Mutating an antibody Fv against a Streptomyces GntR-family regulator

The target is a GntR-family regulatory protein from Streptomyces: MVWRAYLVQVIEFAPDRPRWRQVADVIRQRIADGTYQPGTRVPSVVEMLEEFGIATTTGQKVHRGLRSEGLIYTESGMGSFVSRNAAEILKAAARSSDGS

The starting Fv, numbered sequentially along each chain: VH: QVQLVQSGAEVKKPGASVKVSCKASGYTSISYEANWVRQAPGQGLEWMGWIDSDDGDTNYAQKVQGRVTMTADTSTSTAYMDLRSLRSDDTAVYYCAREVVGRGVKYGSGFTVWGQGTTVTVSS VL: DIVMTQTPLSLSVTPGQPASISCKSSQSLLYDEDTGLLYWYLQKPGQPPQLLIYEVSNRFSGVPDRFSGSGSGTDFTLKISRVEAEDVGIYYCMQLLESPATFGQGTKVEIK

Computed backbone of the complex, before any changes:
């Protein structure tokens, strides 16, 4: 019964989208609603493994995606942090997604 | 519990191709990435790449870029590594490796589960 | 690519004595302020590698407490407080900070 020892549900993944993107959406929402303030740390790859049940390499994809959007920045040896202009970026992205 | 079972040994000639399979048995408490690592006789471990079965994304080591294709069949929980244009220096044991993941309880990270290895011999 | 350098490459140890293996990375392996993506594996003769230590200092399930990992940034150490016969094999450090994942050259540990 390996699965029973590991099962703690935090979010339910939709089967039609990659799980790394769904985790990225959660982090993005927490940035947007102020749970993660500018200049504060976002979850590490280890913390995402613990919270979401994704591998550390998948967590690296989450961070890479958020970083490529400009929503987080990484300081070597310290972690990844919410960008100062994250709210502007999210506002601009919301206007663009209305057209797709 | 979670096991990775690989296909059997292969003997190939230079210029041929080999396709190694790695079937996960057990439950979905492993990563979506299957990693491939090889080891030439008497040598160290060399990472070859990974396949993310969730979206089909791949990342290959530069040394094998252009000669390798990694795929996954989620319906059979099986990952594949296809290496083409084989050379004698591709002679190695090929391993698949994955992370065990679990929400709320951490048992580790990194390559926590390894297949038994597949010996590929390339000789004329 | 992050280069991982192990020393020594070979180690002969009297049973019951300590052993120490060094691993140095060409760049910092800290992903977060406390988290280093540095791993130790043991490959016993005829077996696939098995995880000993994850994230610098955490013993994997079932690993005896005579194994300990330490280090920070670019310098890492695996210690075996009292070497036993079952500890024979090749020890590898590995980084998982970025692709490609890279291994040290290996350290062969023998008894005697």
């Amino acid at each position: 019964m390996v699965w029973r020892a590991y099962l703690v549900q935090v979010i339910e993944f939709a089967p039609d989208r990659p799980r790394w993107r769904q985790v990225a959406d959660v982090i993005r929402q927490r940035i947007a609603d102020g749970t993660y303030q500018p200049g504060t740390r976002v979850p590490s790859v280890v913390e995402m493994l613990e919270e979401f049940g994704i591998a550390t390499t998948t967590g690296q994809k989450v961070h890479r995606g958020l970083r490529s959007e400009g929503l987080i920045y990484t300081e070597s040896g310290m972690g990844s942090f919410v960008s100062r202009n994250a709210a502007e970026i999210l506002k601009a992205a919301a206007r663009s997604s209305d057209g797709s | 519990q979670v096991q990775l079972v690989q296909s059997g040994a292969e003997v190939k000639k230079p210029g041929a191709s080999v396709k190694v399979s790695c079937k996960a048995s057990g439950y979905t408490s492993i990563s979506y990435e299957a990693n491939w690592v090889r080891q030439a006789p008497g040598q160290g471990l060399e990472w070859m790449g990974w396949i993310d079965s969730d979206d089909g994304d791949t990342n290959y080591a530069q040394k094998v870029q252009g000669r390798v294709t990694m795929t996954a069949d989620t319906s059979t929980s099986t990952a594949y590594m296809d290496l083409r244009s084989l050379r004698s220096d591709d002679t190695a044991v090929y391993y698949c490796a994955r992370e065990v993941v679990g929400r709320g309880v951490k048992y580790g990270s990194g390559f926590t589960v390894w297949g038994q290895g597949t010996t590929v011999t390339v000789s004329s | 690519d992050i280069v991982m350098t192990q020393t020594p490459l070979s180690l002969s140890v009297t049973p019951g004595q300590p052993a120490s293996i060094s691993c140095k990375s060409s760049q910092s392996l800290l992903y977060d302020e406390d988290t280093g993506l540095l791993y130790w594996y043991l490959q016993k003769p005829g077996q696939p590698p098995q995880l000993l230590i994850y994230e610098v200092s955490n013993r994997f399930s079932g690993v005896p407490d005579r194994f300990s990992g330490s280090g920070s940034g670019t310098d890492f150490t695996l210690k075996i407080s009292r070497v036993e016969a079952e500890d024979v094999g090749i020890y590898y450090c590995m980084q998982l900070l970025e692709s490609p994942a890279t291994f040290g050259q290996g350290t062969k540990v023998e008894i005697k």

Every structure here, and every gain, loss or lack of change in binding, is a computed estimate, not a measurement.

1. Heavy D52->S replaces a CDR-H2 aspartate that forms a salt bridge with target K61. The mutant comes out behind the starting design in the prediction, so the start remains the reference, the design on which each mutant is built. The complex cannot be modelled reliably, but a neutral serine presumably misses the attraction to the lysine.

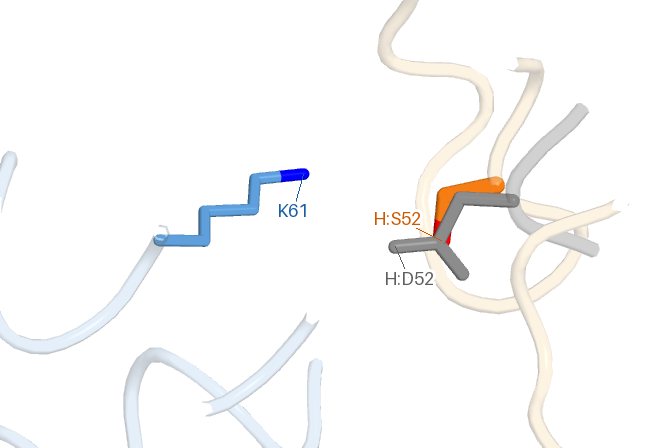
Heavy D52->S near target K61, with the old side chain in gray, the new one in orange and the target in blue. In every panel, a dashed line is a polar contact in that particular model; only those that persist from model to model count as bonds in the text.

2. Light L97->N changes a CDR-L3 residue whose backbone hydrogen-bonds to target Q60. Predicted binding is essentially unchanged, and the mutation is dropped. The pose shifts, the asparagine only grazes target Q60, and light L30 leaves target G77. The leucine side chain itself seems to contribute little.

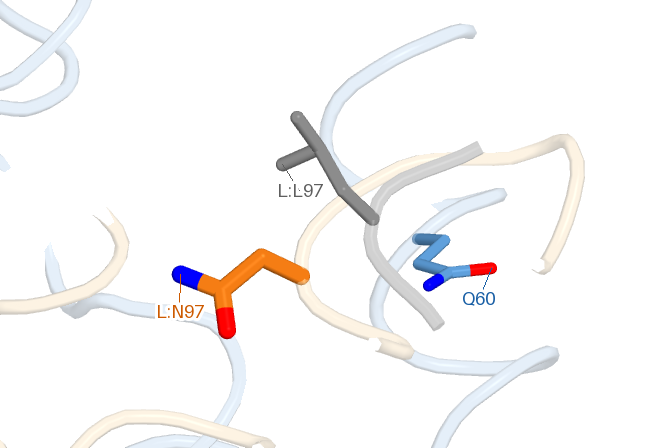
Light L97->N beside target Q60.

3. Light A101->Y enlarges a CDR-L3 residue that has no lasting contact with the target. This mutant is predicted to bind more tightly and becomes the reference. The tyrosine rests against target T57 and hydrogen-bonds to target Q60, probably spanning a gap that alanine leaves open.

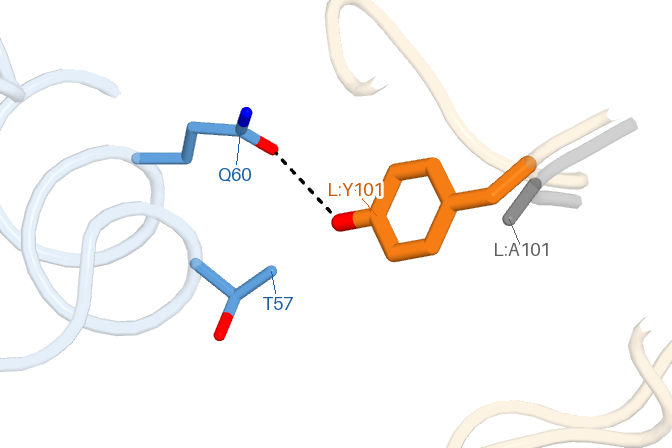
Light A101->Y with target T57 and Q60.

4. Heavy D54->T + heavy V101->I + light L97->I alters three loops. Heavy D54 touches target P18 and R19, hydrogen-bonding to the latter's backbone; heavy V101 lies against target L49 and G53; the light L97 backbone bonds to target Q60. Predicted binding is reduced. Heavy T54 keeps only target P18, heavy I101 moves to target I54 and A55, and light I97 hardly reaches target Q60. The lost hydrogen bonds may matter, though no single mutation can be blamed.

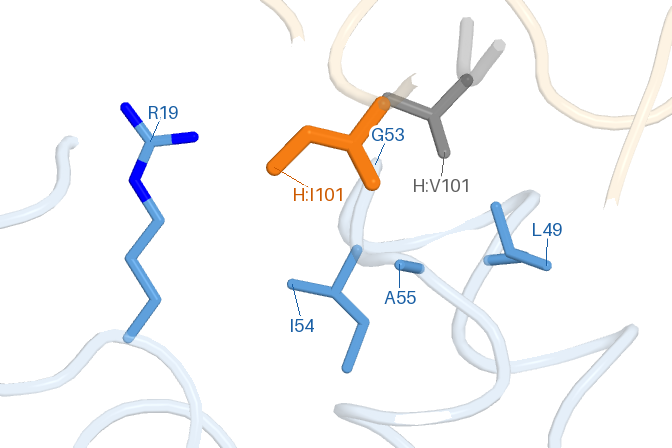
Heavy V101->I with target R19, L49, G53, I54 and A55.

5. Heavy R103->P + light E33->P + light Y101->I comes next. Heavy R103 touches target V10, F13 and F52 and bonds to the target I11 backbone; light E33 shares a backbone hydrogen bond with target G77; light Y101 meets target T57 and Q60. The prediction is about level, and the reference stays. In a shifted pose, heavy P103 meets target Q9, light P33 meets target M78, and light I101 finds no steady partner. New contacts, including heavy Y107 on target L49, may offset the losses.

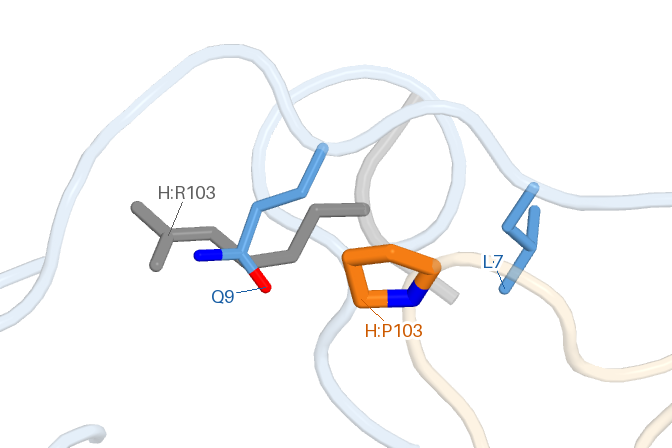
Heavy R103->P near target L7 and Q9, with the old binder overlaid on the new pose.

6. Heavy Y32->S + heavy R103->T + heavy S109->I replaces a tyrosine that packs and hydrogen-bonds with target R19, the same arginine by target V10, I11, F13 and F52, and a serine brushing target V46, L49 and T56. The mutant is predicted to bind more weakly. All three new residues merely skim the target, and heavy G104 loses its backbone bond to target E50. Shrinking two large side chains together plausibly sacrifices too much packing.

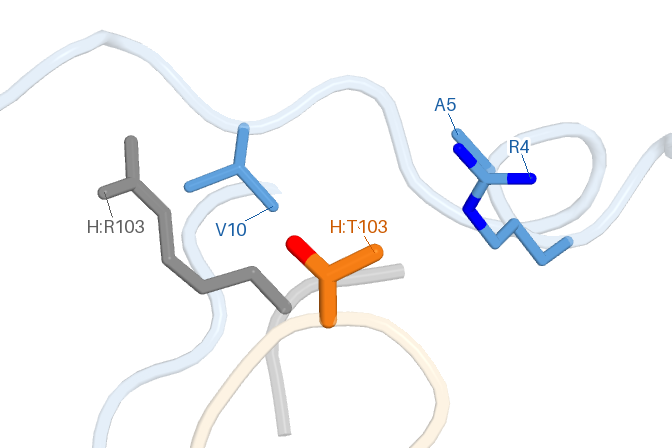
Heavy R103->T near target R4, A5 and V10, with the old binder overlaid on the new pose.

7. Light Y101->F removes the hydroxyl from the residue touching target T57 and hydrogen-bonding to target Q60. Predicted binding is about unchanged, and tyrosine stays. Phenylalanine keeps the packing without the hydrogen bond, suggesting that the ring supplies most of the benefit.

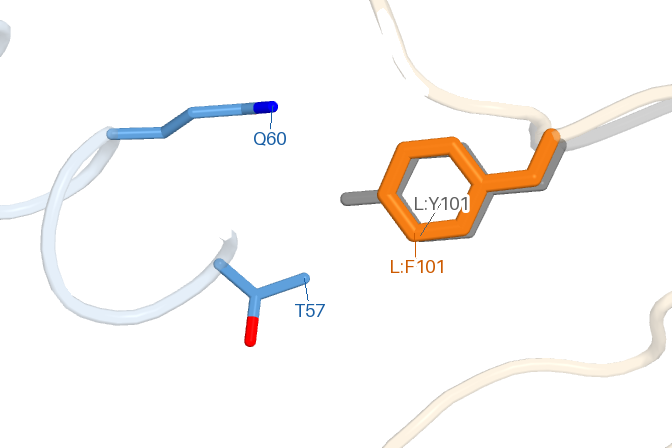
Light Y101->F with target T57 and Q60.

8. Heavy V101->F puts a ring where the CDR-H3 valine meets target L49 and G53. It comes out behind in the prediction. Phenylalanine retains only target L49, while heavy G104 loses its backbone bond to target E50. The extra bulk probably unsettles the loop.

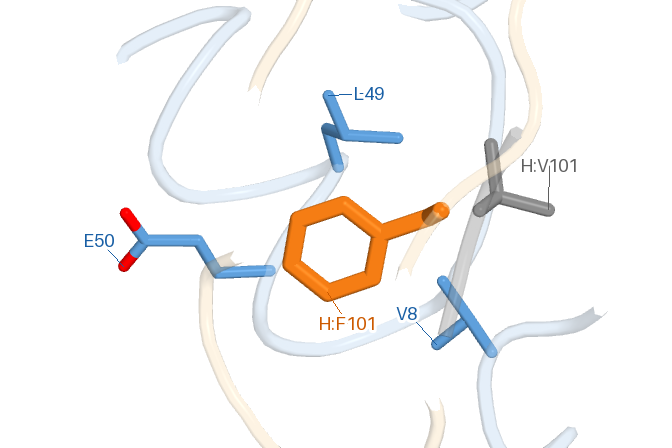
Heavy V101->F near target V8, L49 and E50, with the old binder overlaid on the new pose.

9. Light Y101->L exchanges the ring beside target T57 and Q60 for a branched aliphatic group. Predicted binding is reduced. Leucine makes no persistent contact, although light L96 now reaches target T57. Hydrophobicity alone apparently cannot replace the reach and flat face of a ring.

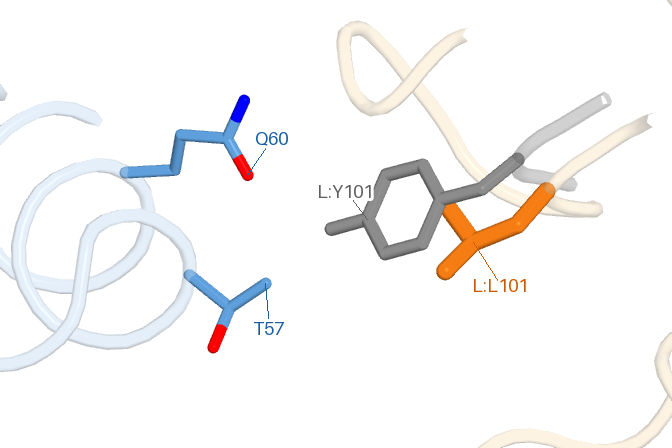
Light Y101->L with target T57 and Q60.

10. Heavy D55->S replaces a CDR-H2 aspartate that lies against target P18, hydrogen-bonds to target W20 and pairs with target K61. The mutant is predicted to bind far more weakly. No trustworthy pose emerges, but serine is likely too short, and lacks the charge, to serve the tryptophan and lysine together.

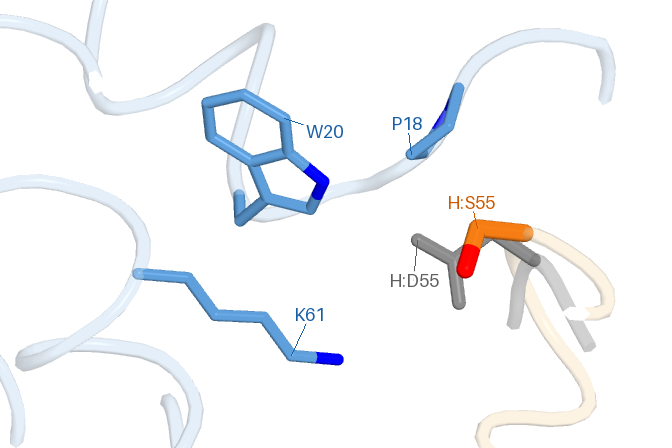
Heavy D55->S with target P18, W20 and K61.

11. Heavy Y32->K + light S99->P + light Y101->V changes the tyrosine on target R19, a serine with no steady partner, and the tyrosine at target T57 and Q60. The combination falls behind in the prediction. Heavy K32 still touches target R19, placing positive charges together, and neither new light residue engages the target. Repulsion and the missing light-chain ring are both plausible causes.

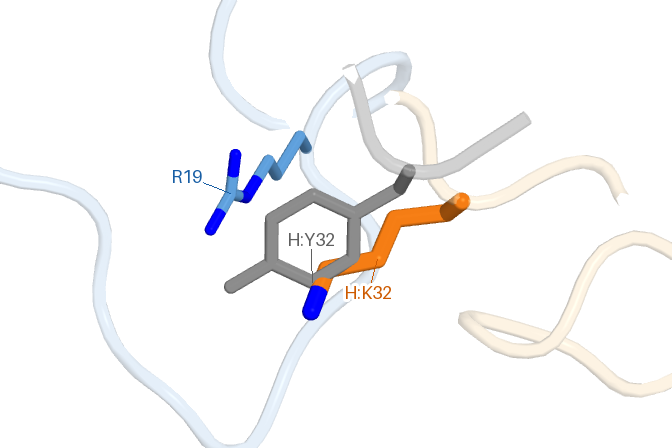
Heavy Y32->K beside target R19.

12. Heavy E99->Q neutralizes a CDR-H3 glutamate that touches target A55 and T56 and hydrogen-bonds to that threonine's backbone and side chain. Weaker binding is predicted. Glutamine keeps only the contact with target A55. Target T56 begins a helix, where exposed backbone NH groups probably favor a carboxylate over an amide.

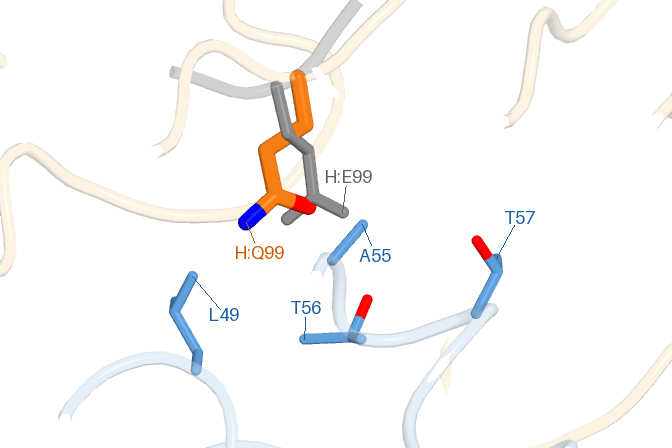
Heavy E99->Q with target L49, A55, T56 and T57.

13. Heavy S31->L enlarges a CDR-H1 residue resting on target A55. Predicted binding holds about steady, so serine stays. The leucine's backbone bonds to target R19 and heavy Y32 gains target G53 and I54, but heavy R103 loses target I11, F13 and F52. These rearrangements seem to bring no net benefit.

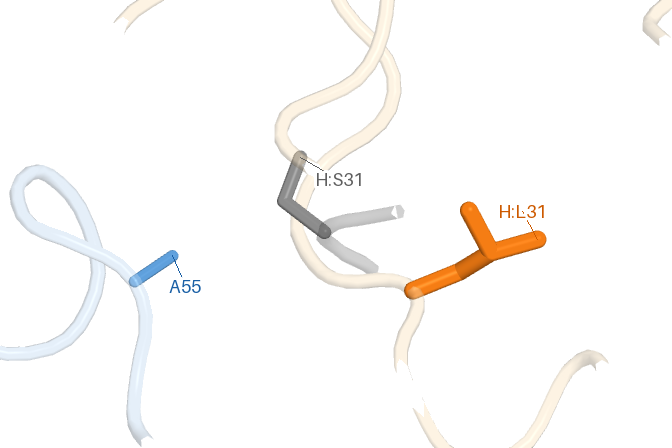
Heavy S31->L beside target A55.

14. Heavy D55->E lengthens the acid contacting target P18, W20 and K61. The mutant comes out behind in the prediction. Glutamate preserves those contacts, but heavy E33 loses packing and a hydrogen bond with target T58. The added length may nudge neighboring loops out of place, so charge alone appears insufficient.

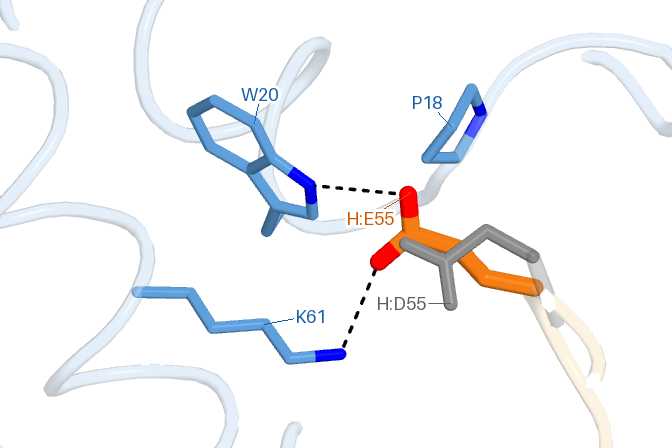
Heavy D55->E with target P18, W20 and K61.

15. Light Y31->E replaces a CDR-L1 tyrosine that lies against target S44, V45 and H63 and hydrogen-bonds to the histidine. Predicted binding is greatly improved, making this the reference. Glutamate still touches target S44 and V45, now hydrogen-bonds to the valine's backbone, and pairs its own backbone with that of target G79. Target V45 also begins a helix, so the carboxylate may act as a cap there.

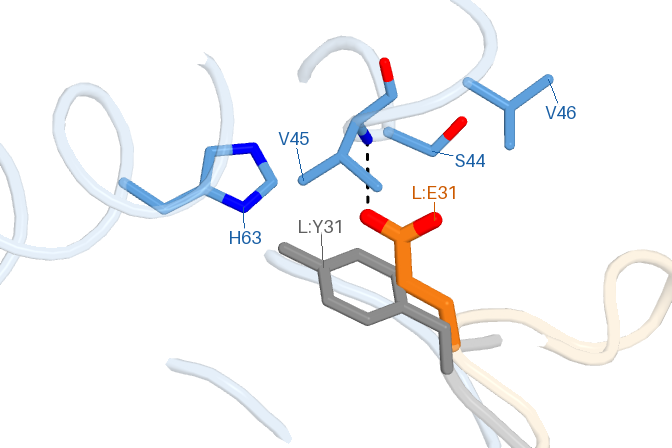
Light Y31->E with target S44, V45, V46 and H63.

16. Light S61->L changes a CDR-L2 residue with no stable target contact. Predicted binding is effectively unchanged, and the mutation is not kept. Leucine finds no partner either, probably because the position lies outside the interface.

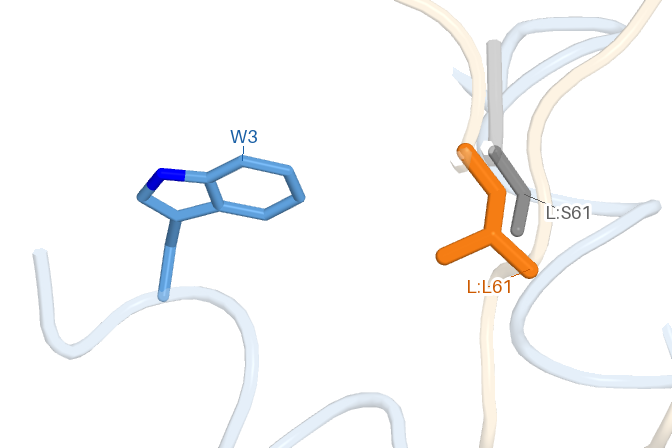
Light S61->L with target W3.

17. Heavy S109->G + light L30->V + light E33->P changes a serine grazing target L49 and T56, a leucine against target G77, and a glutamate backbone-bonded to that glycine. The mutant comes out ahead in the prediction and becomes the reference. Heavy G109 and light V30 keep the old contacts, light P33 settles against target R41, and light D32 gains target S44 and V46, though light E31 loses its bond to target G79. CDR-L1 may be seated better, but the mutations cannot be credited separately.

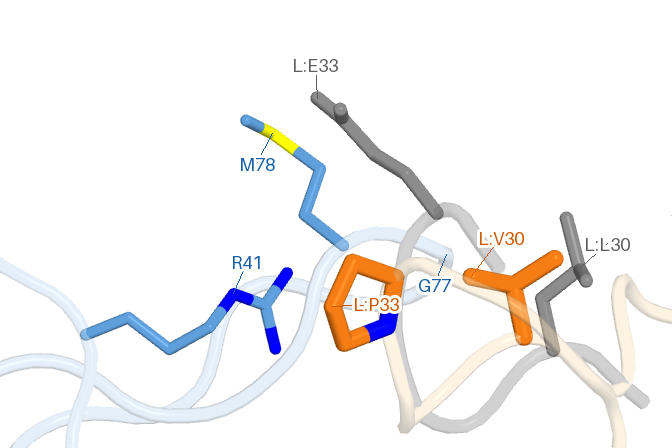
Light E33->P and light L30->V with target R41, G77 and M78.

The best design carries heavy S109->G + light L30->V + light Y31->E + light E33->P + light A101->Y and is predicted to bind far more tightly than the start: VH: QVQLVQSGAEVKKPGASVKVSCKASGYTSISYEANWVRQAPGQGLEWMGWIDSDDGDTNYAQKVQGRVTMTADTSTSTAYMDLRSLRSDDTAVYYCAREVVGRGVKYGGGFTVWGQGTTVTVSS VL: DIVMTQTPLSLSVTPGQPASISCKSSQSLVEDPDTGLLYWYLQKPGQPPQLLIYEVSNRFSGVPDRFSGSGSGTDFTLKISRVEAEDVGIYYCMQLLESPYTFGQGTKVEIK

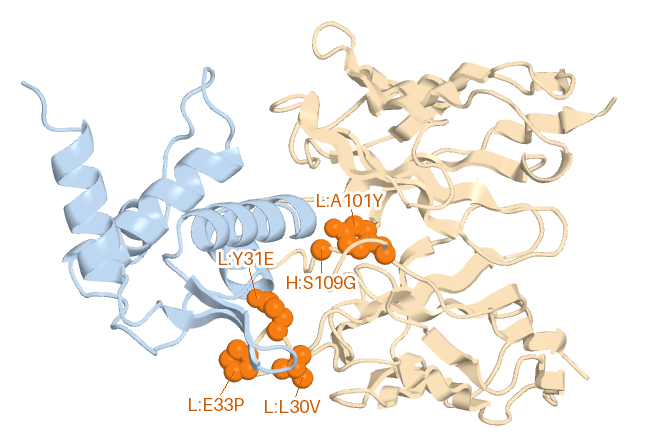
The final complex, with the target in pale blue, the binder in pale orange and side chains that differ from the start as orange spheres.

Against this target, the predictions favor well-placed acids. Aspartates at heavy 52 and 55 face target K61, and heavy 55, which also meets target P18 and W20, does worse even as glutamate. Glutamates at heavy 99 and light 31 suit the helix starts at target T56 and V45.

For packing, the predictions favor tyrosine or phenylalanine at light 101 near target T57 and Q60, and a compact valine at heavy 101. Valine at light 30, proline at light 33 and glycine at heavy 109 are supported only as a set, and the case for tyrosine at heavy 32 also rests on combined mutations. Several heavy R103 contacts appear dispensable, since they vanish even as predicted binding improves.

The predictions argue against neutralizing heavy 52, 55 or 99, placing a ring at heavy 101, swapping the light 101 ring for an aliphatic side chain on its own, and probably bringing a positive charge next to target R19.